Side-chain requirements of a nanobody directed at a Streptomyces HEAT repeat protein

The target, a HEAT repeat protein from Streptomyces (possibly a single domain of it), has the sequence: MPHDPSKTWLDALALLERDEAHLRLGAIAVMKRLTADNKDLVAPSAEVLQRALHQWEKDEPDLHQDVQTAAKELVATLTGQDPQQPGGPGRSS

The starting binder, a nanobody, has the sequence: QVQLVESGGGLVQAGGSLRLSCAASGSIFSDYIMGWYRQAPGKERELVAAIGNKIGFTYYADSVKGRFTISRDNAKNTVYLQMNSLKPEDTAVYYCAAIDTEYLPYYWGQGTQVTVSS

Computed backbone of the complex, before any changes:
């Protein structure tokens, strides 16, 4: 049977929960591929990555720069797929 | 090794509510992502909701967003699915799943039947 994309997506989220930079980078790479192939995962992936960035930047002063960069770049890609309000005045915090 | 026991399923009228519980036994519940899947007769199992731990994300399938709420109580090693405004389309066997973030094996419960009558 083909793999369920939601299962692979949850595996990536489990790796994102890890502290190790290389596991987080792998998770982000998997999420990038999944969201390119599965449009219903775009919005939830952006939400997860934004939450992860908020928590990491708040709690991890030594956050690996590559992880921060990769996550921010994927968020930008995923939210740019909704161009109607990319930075509108009603942006929530 | 982790064992998962679901409870809270049953028969309910459309518009009603149920709360599913999934109690985990074994070590280190706080290292797991928890999820609820469902499988209706003749359909494939689908992810309904998931909840992280450290990052604290929640995920909901579009078909349940706004009606279902996932939550966890790490002190009780339990994850919950509050199901409101139930529809006949929500009729399924609901399975609790746990994903160990260190090794990525999935642990599954036995399932609990939810039946929503019109």
């Amino acid at each position: 049977m083909p793999h369920d994309p939601s299962k692979t997506w949850l595996d990536a989220l489990a790796l994102l929960e890890r502290d190790e930079a290389h596991l987080r980078l792998g998770a982000i790479a998997v999420m990038k591929r999944l969201t390119a192939d599965n449009k219903d995962l775009v919005a939830p992936s952006a939400e997860v990555l934004q939450r992860a960035l908020h928590q990491w930047e708040k709690d991890e002063p030594d956050l690996h720069q590559d992880v921060q960069t990769a996550a921010k770049e994927l968020v930008a890609t995923l939210t740019g797929q909704d161009p109607q309000q990319p930075g509108g005045p009603g942006r929530s915090s | 090794q982790v064992q998962l026991v679901e409870s809270g399923g049953g028969l309910v009228q459309a518009g009603g509510s149920l709360r599913l519980s999934c109690a985990a036994s074994g070590s280190i519940f706080s290292d797991y992502i928890m999820g609820w899947y469902r499988q209706a007769p003749g359909k494939e199992r689908e992810l309904v909701a998931a909840i992280g731990n450290k990052i604290g994300f929640t995920y909901y399938a579009d078909s349940v967003k706004g009606r279902f709420t996932i939550s966890r109580d790490n002190a009780k090693n339990t994850v919950y699915l509050q199901m409101n405004s139930l529809k006949p389309e929500d009729t399924a066997v609901y399975y609790c799943a746990a994903i160990d973030t260190e090794y990525l094996p999935y642990y599954w419960g036995q399932g609990t039947q939810v039946t929503v009558s019109s």

The site comprises two helical stretches of the target, Ser6 to Glu17 and Pro44 to Gln55, with nearby loop residues including Arg18 and Asp19. The binder's CDR2 spans both stretches, while CDR1, CDR3 and the framework lie along the first. Numbering is sequential along each chain and follows no antibody scheme.

All structures and binding effects described here are computed, not measured. Each variant is made from, and compared with, the best design so far, termed the baseline.

1. When Gly52Leu is modeled, the complex is stabilized. Glycine at this CDR2 position only grazes target Glu17, whereas leucine packs against both Leu13 and Glu17 of the target. The added side chain probably fills vacant space over a partly nonpolar surface. This variant becomes the baseline.

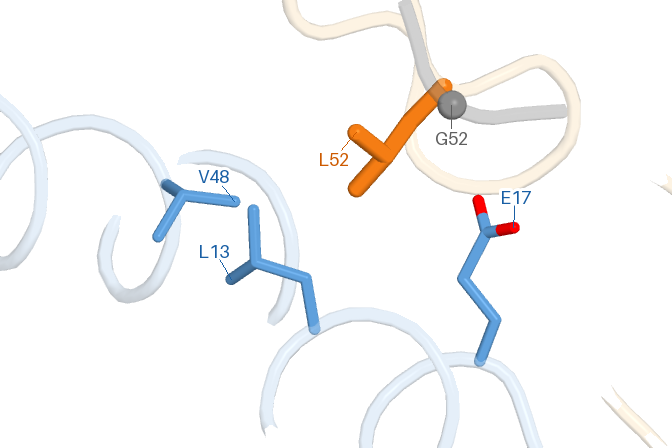
Gly52Leu beside target Leu13, Glu17 and Val48, with the old side chain gray, the new one orange and target residues blue. Dashes in these pictures mark polar contacts in a single prediction; the text follows the consensus of the predictions, so the two can differ.

2. With Gly56Ala + Thr101Lys, the binder is predicted to grip the target far more tightly. In CDR3, lysine preserves threonine's contact with target Ala14 and backbone hydrogen bond to Arg18, and adds packing and a salt bridge with Glu17. In CDR2, alanine keeps glycine's backbone bond to target Arg51. Charge pairing is a plausible cause, but the mutations are not tested separately. Both are carried forward.

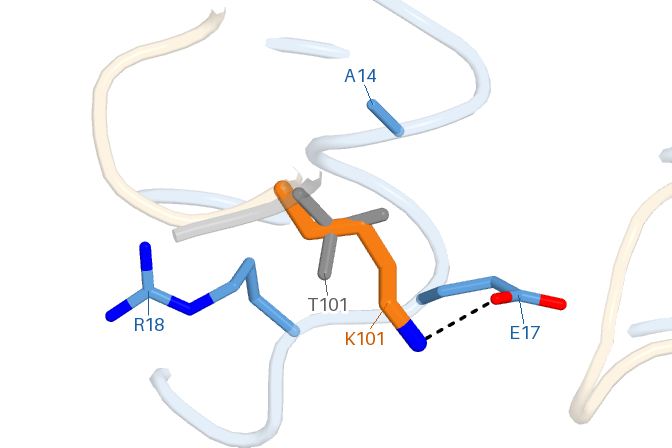
Thr101Lys with target Ala14, Glu17 and Arg18.

3. Ile55Leu + Ala56Leu + Tyr106Asp amounts to a predicted downgrade. In CDR2, Leu55 loses isoleucine's packing on target Leu16 and Arg51, while Leu56 adds no contact. In CDR3, Asp106 forms a salt bridge with target Lys7, but gives up tyrosine's hydrogen bonds and lies near the like charge of target Asp11. Lost packing and repulsion may both contribute, and the baseline stands.

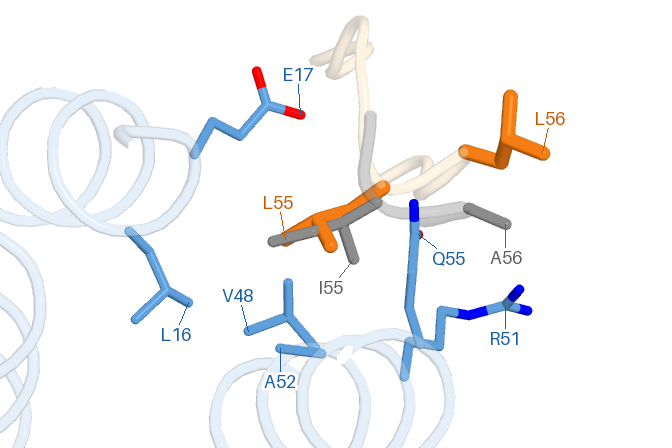
Ile55Leu and Ala56Leu with target Leu16, Glu17, Val48, Arg51, Ala52 and Gln55.

4. The Phe57Trp + Tyr59Gly + Tyr106Glu variant is computed to bind about as tightly as the baseline. In CDR2, Trp57 retains most of phenylalanine's packing and hydrogen-bonds to target Glu47, while Gly59 abandons target Trp9 and Pro44. Glu106 loses tyrosine's hydrogen bonds, and the framework picks up contacts at the target's N-terminus. Gains and losses may cancel; nothing is carried forward.

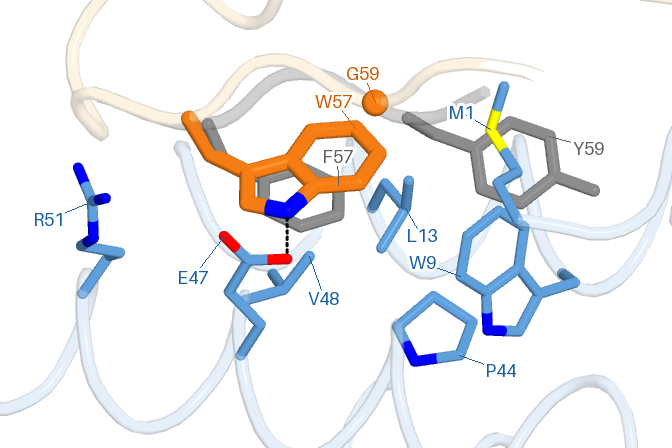
Phe57Trp and Tyr59Gly with target Met1, Trp9, Leu13, Pro44, Glu47, Val48 and Arg51.

5. Modeling Ile55Leu alone destabilizes the complex. Leucine still touches target Glu17 and Ala52, but again misses Leu16 and Arg51. Because the two side chains are isomers, shape is the likely explanation: isoleucine's branch near the backbone seems better suited to this spot between the helices. Ile55 stays.

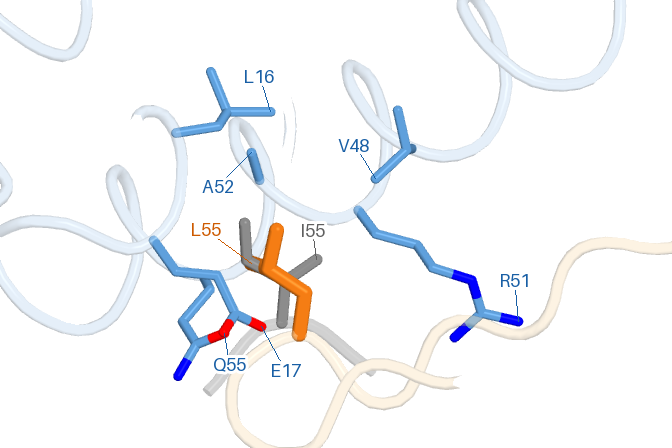
Ile55Leu with target Leu16, Glu17, Val48, Arg51, Ala52 and Gln55.

6. Once Asp31Asn + Glu102Tyr + Tyr106Trp is introduced, the binder is expected to hold the target more tightly. Trp106 loses tyrosine's bond to the backbone of target Lys7, but still packs on that residue, hydrogen-bonds to Asp11 and now reaches Leu10. Tyr102, also in CDR3, exchanges a backbone bond to target Arg18 for packing against it. CDR1 position 31 makes no steady contact in either form. Broader aromatic packing may be responsible, although no mutation is isolated. All three enter the baseline.

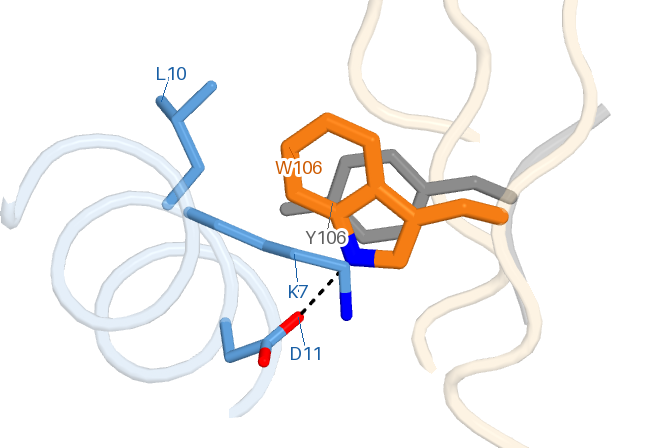
Tyr106Trp with target Lys7, Leu10 and Asp11.

7. Leu52Phe represents a predicted setback for binding. The ring keeps target Leu13 and adds Glu17 and Val48, yet binder Ile33 loses target Leu10 and Leu13, and binder Lys54 loses its backbone bond to target Gln55. The space that accepts leucine may be too small for phenylalanine without disturbing its neighbors. Leu52 is retained.

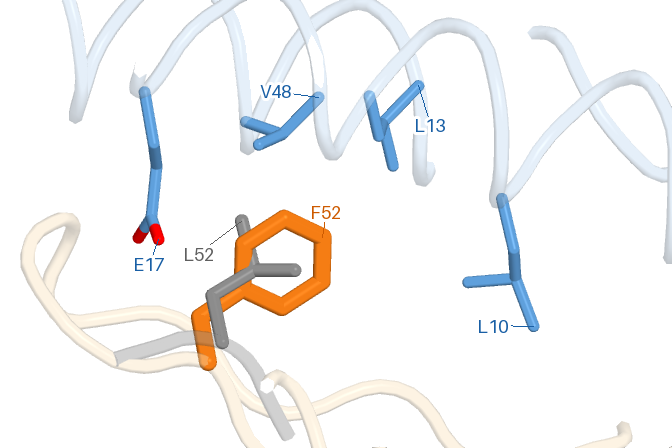
Leu52Phe with target Leu10, Leu13, Glu17 and Val48.

8. The Ile55Ala variant has a lower predicted affinity than the baseline. Isoleucine's packing on target Leu16, Glu17, Arg51 and Ala52 dwindles to faint contact with Glu17 and Arg51, and the salt bridge from binder Lys101 disappears. Taken with the leucine result, this suggests that position 55 needs sufficient bulk as well as a matching shape. The mutation is dropped.

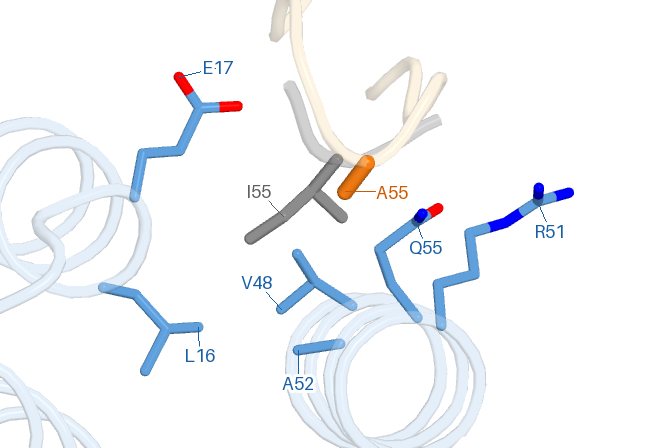
Ile55Ala with target Leu16, Glu17, Val48, Arg51, Ala52 and Gln55.

9. When Leu104Thr is modeled, the stability of the complex is essentially unaffected. This CDR3 residue loses target Leu15, and binder Lys101 loses its links to target Glu17 and Arg18, while binder Ala50 and Ile99 settle against target Leu10. Either these changes offset one another or the lost contacts are worth little. The baseline is unchanged.

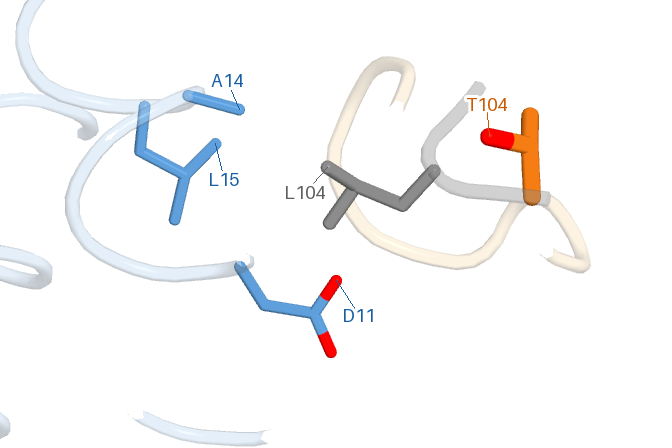
Leu104Thr with target Asp11, Ala14 and Leu15.

10. With Ile33Phe + Tyr102Glu, the predicted grip loosens. In CDR1, phenylalanine covers the same target residues as isoleucine: Leu10, Leu13 and Ala14. Glu102 reverts from packing on target Arg18 to a backbone bond with it. That lost packing or a poorer fit at position 33 could be responsible, and the contacts cannot distinguish them. Neither mutation is kept.

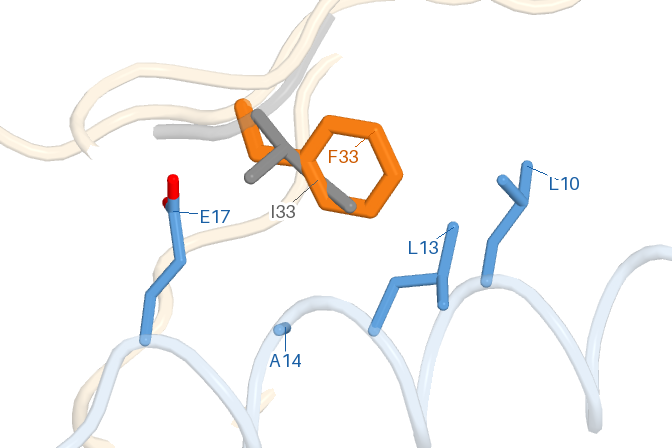
Ile33Phe with target Leu10, Leu13, Ala14 and Glu17.

11. Phe57Leu is, by prediction, a downgrade. Leucine remains against target Glu47, Val48 and Arg51, but no longer reaches Trp9, Leu13 or Pro44. A broad aromatic side chain appears necessary to span both helices, consistent with the similar coverage by tryptophan in variant 4. Phe57 stays.

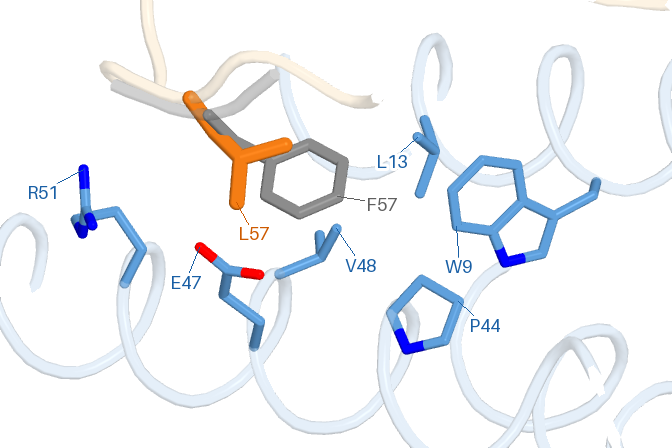
Phe57Leu with target Trp9, Leu13, Pro44, Glu47, Val48 and Arg51.

12. The Ile33Asn + Tyr59Ile + Ile99Tyr variant is predicted to bind far less tightly. No reliable bound arrangement emerges, so its new contacts cannot be described. In the baseline, Ile33 and Tyr59 cover nonpolar target surface, and CDR3 Ile99 just brushes target Leu10, Asp11 and Ala14. Added polarity, a lost ring or crowding could each be at fault. The variant is set aside.

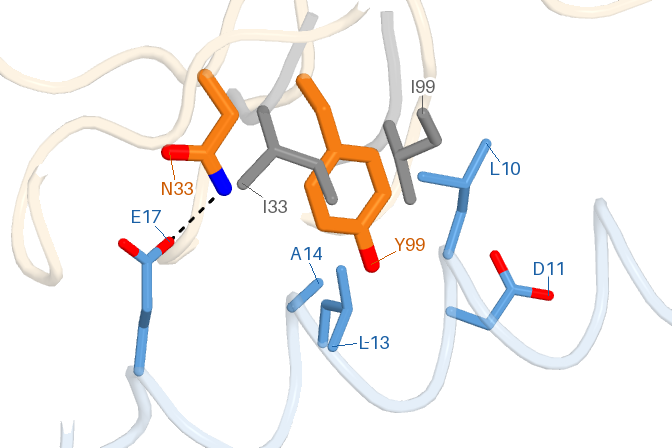
Ile33Asn and Ile99Tyr with target Leu10, Asp11, Leu13, Ala14 and Glu17.

13. Modeling Ala56Leu + Phe57Leu strongly destabilizes the complex. Leu57 sheds the same contacts as in variant 11, and Leu56 merely keeps the backbone bond to target Arg51. The larger drop than with Phe57Leu alone suggests that leucine at position 56 carries its own cost, which the contacts do not explain. The baseline stands.

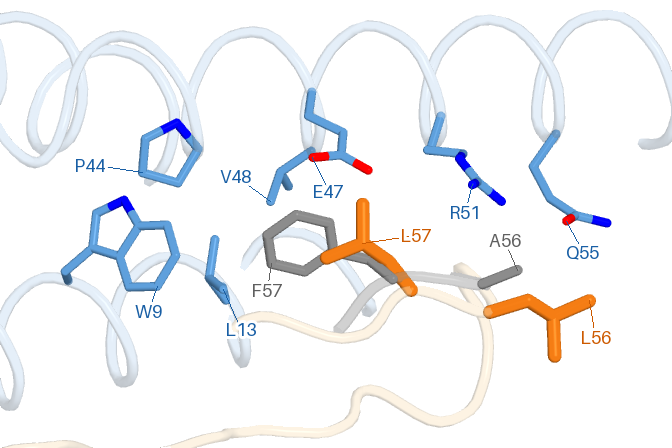
Phe57Leu and Ala56Leu with target Trp9, Leu13, Pro44, Glu47, Val48, Arg51 and Gln55.

14. Once Ile55Glu + Tyr59Trp + Leu104Arg is made, the binder is expected to hold on far more loosely. Glu55 loses isoleucine's packing, and binder Lys54 and Ala56 lose backbone bonds to target Gln55 and Arg51, respectively. Trp59 preserves tyrosine's contacts, while Arg104 leaves target Leu15. A carboxylate in a nonpolar spot beside target Glu17 is the likeliest cause, although it is not tested alone. None is adopted.

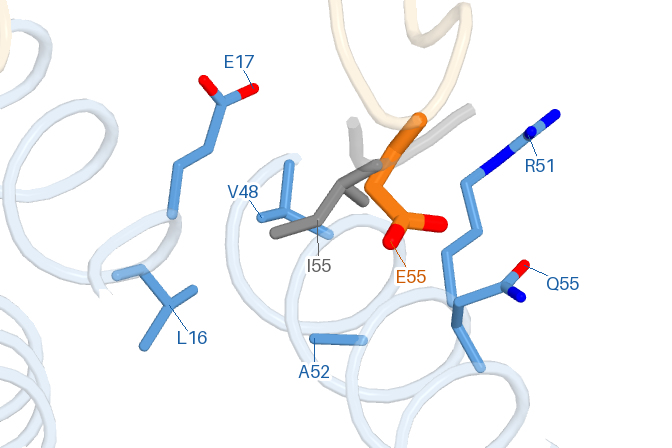
Ile55Glu with target Leu16, Glu17, Val48, Arg51, Ala52 and Gln55.

15. Ile33His counts as a predicted loss for binding. Histidine hydrogen-bonds to the backbone of target Ala14 and packs on Ala14 and Glu17, but leaves Leu10 and Leu13. The polar bond apparently does not repay the lost contact with these leucines. Ile33 is retained.

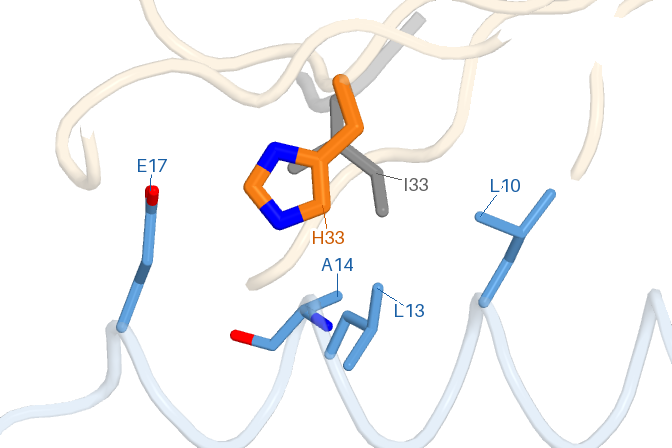
Ile33His with target Leu10, Leu13, Ala14 and Glu17.

16. The Ala50Lys variant is computed to bind far less tightly than the baseline. Alanine, in CDR2, scarcely meets target Leu10, whereas lysine packs against it. Meanwhile, binder Ile33 loses target Leu10 and Leu13, and framework Tyr37 loses its hydrogen bond to target Ser6. A long, charged side chain probably crowds this nonpolar region and buries a charge without a partner. Ala50 stays.

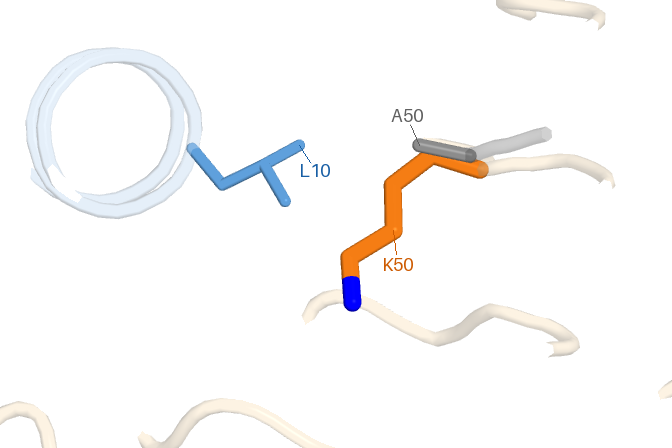
Ala50Lys with target Leu10.

17. When Ile33Glu + Leu52Thr is modeled, the complex is destabilized. Glu33 keeps target Leu10 and bonds to the Ala14 backbone, but loses packing on Leu13 and Ala14. Thr52 still touches target Leu13, while binder Lys101 loses its salt bridge. Both mutations bring polar groups to a hydrophobic patch, which may explain their joint cost. Neither is kept.

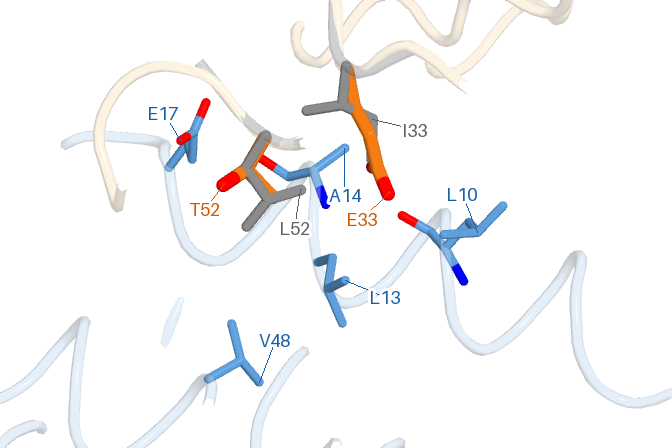
Ile33Glu and Leu52Thr with target Leu10, Leu13, Ala14, Glu17 and Val48.

18. With Tyr102His, the predicted grip is about the same as the baseline's. Histidine packs on target Arg18 as tyrosine does, suggesting that either ring can serve here. The baseline keeps Tyr102.

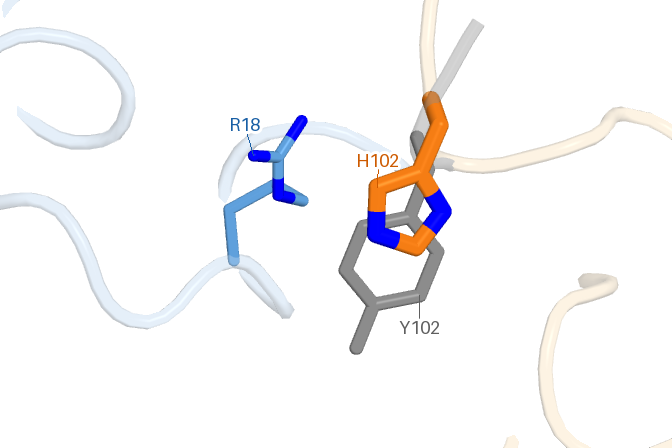
Tyr102His with target Arg18.

The best design overall is variant 6, which carries Asp31Asn + Gly52Leu + Gly56Ala + Thr101Lys + Glu102Tyr + Tyr106Trp. Its modeled interface is confident, and it is predicted to bind far better than the starting nanobody.

Its sequence is: QVQLVESGGGLVQAGGSLRLSCAASGSIFSNYIMGWYRQAPGKERELVAAILNKIAFTYYADSVKGRFTISRDNAKNTVYLQMNSLKPEDTAVYYCAAIDKYYLPWYWGQGTQVTVSS

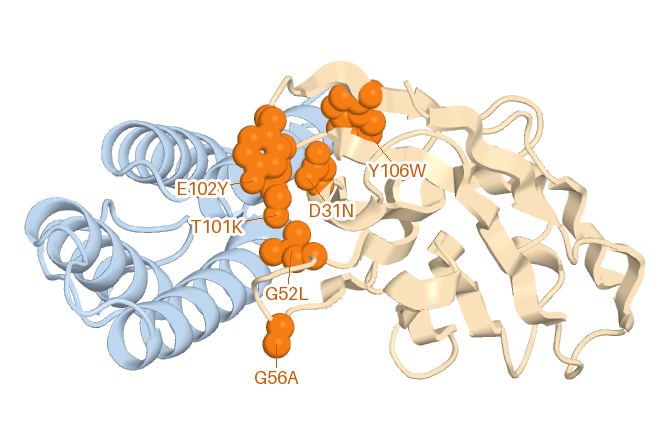
The final complex, with the target pale blue, the binder pale orange and side chains that differ from the start as orange spheres.

For this target, the predictions favor a closely fitted hydrophobic center. Binder Ile33 covers target Leu10, Leu13 and Ala14, and a medium-sized leucine at position 52 rests on target Leu13. Isoleucine at 55 and a broad aromatic residue at 57 bridge the two helices, while the CDR2 backbone hydrogen-bonds to target Glu17, Arg51 and Gln55.

Around this center, the favored design places Lys101 by target Glu17, a ring at 102 against target Arg18, and Trp106 by target Lys7, Leu10 and Asp11, although these were all gained in combination with other mutations. Binder position 104 tolerates threonine. The predictions argue against polar or charged side chains at binder positions 33, 50 and 55, against shrinking 55 or 57 or reshaping 55, and against extra bulk at 50, 52 or 56, even when the new side chain makes additional contacts of its own.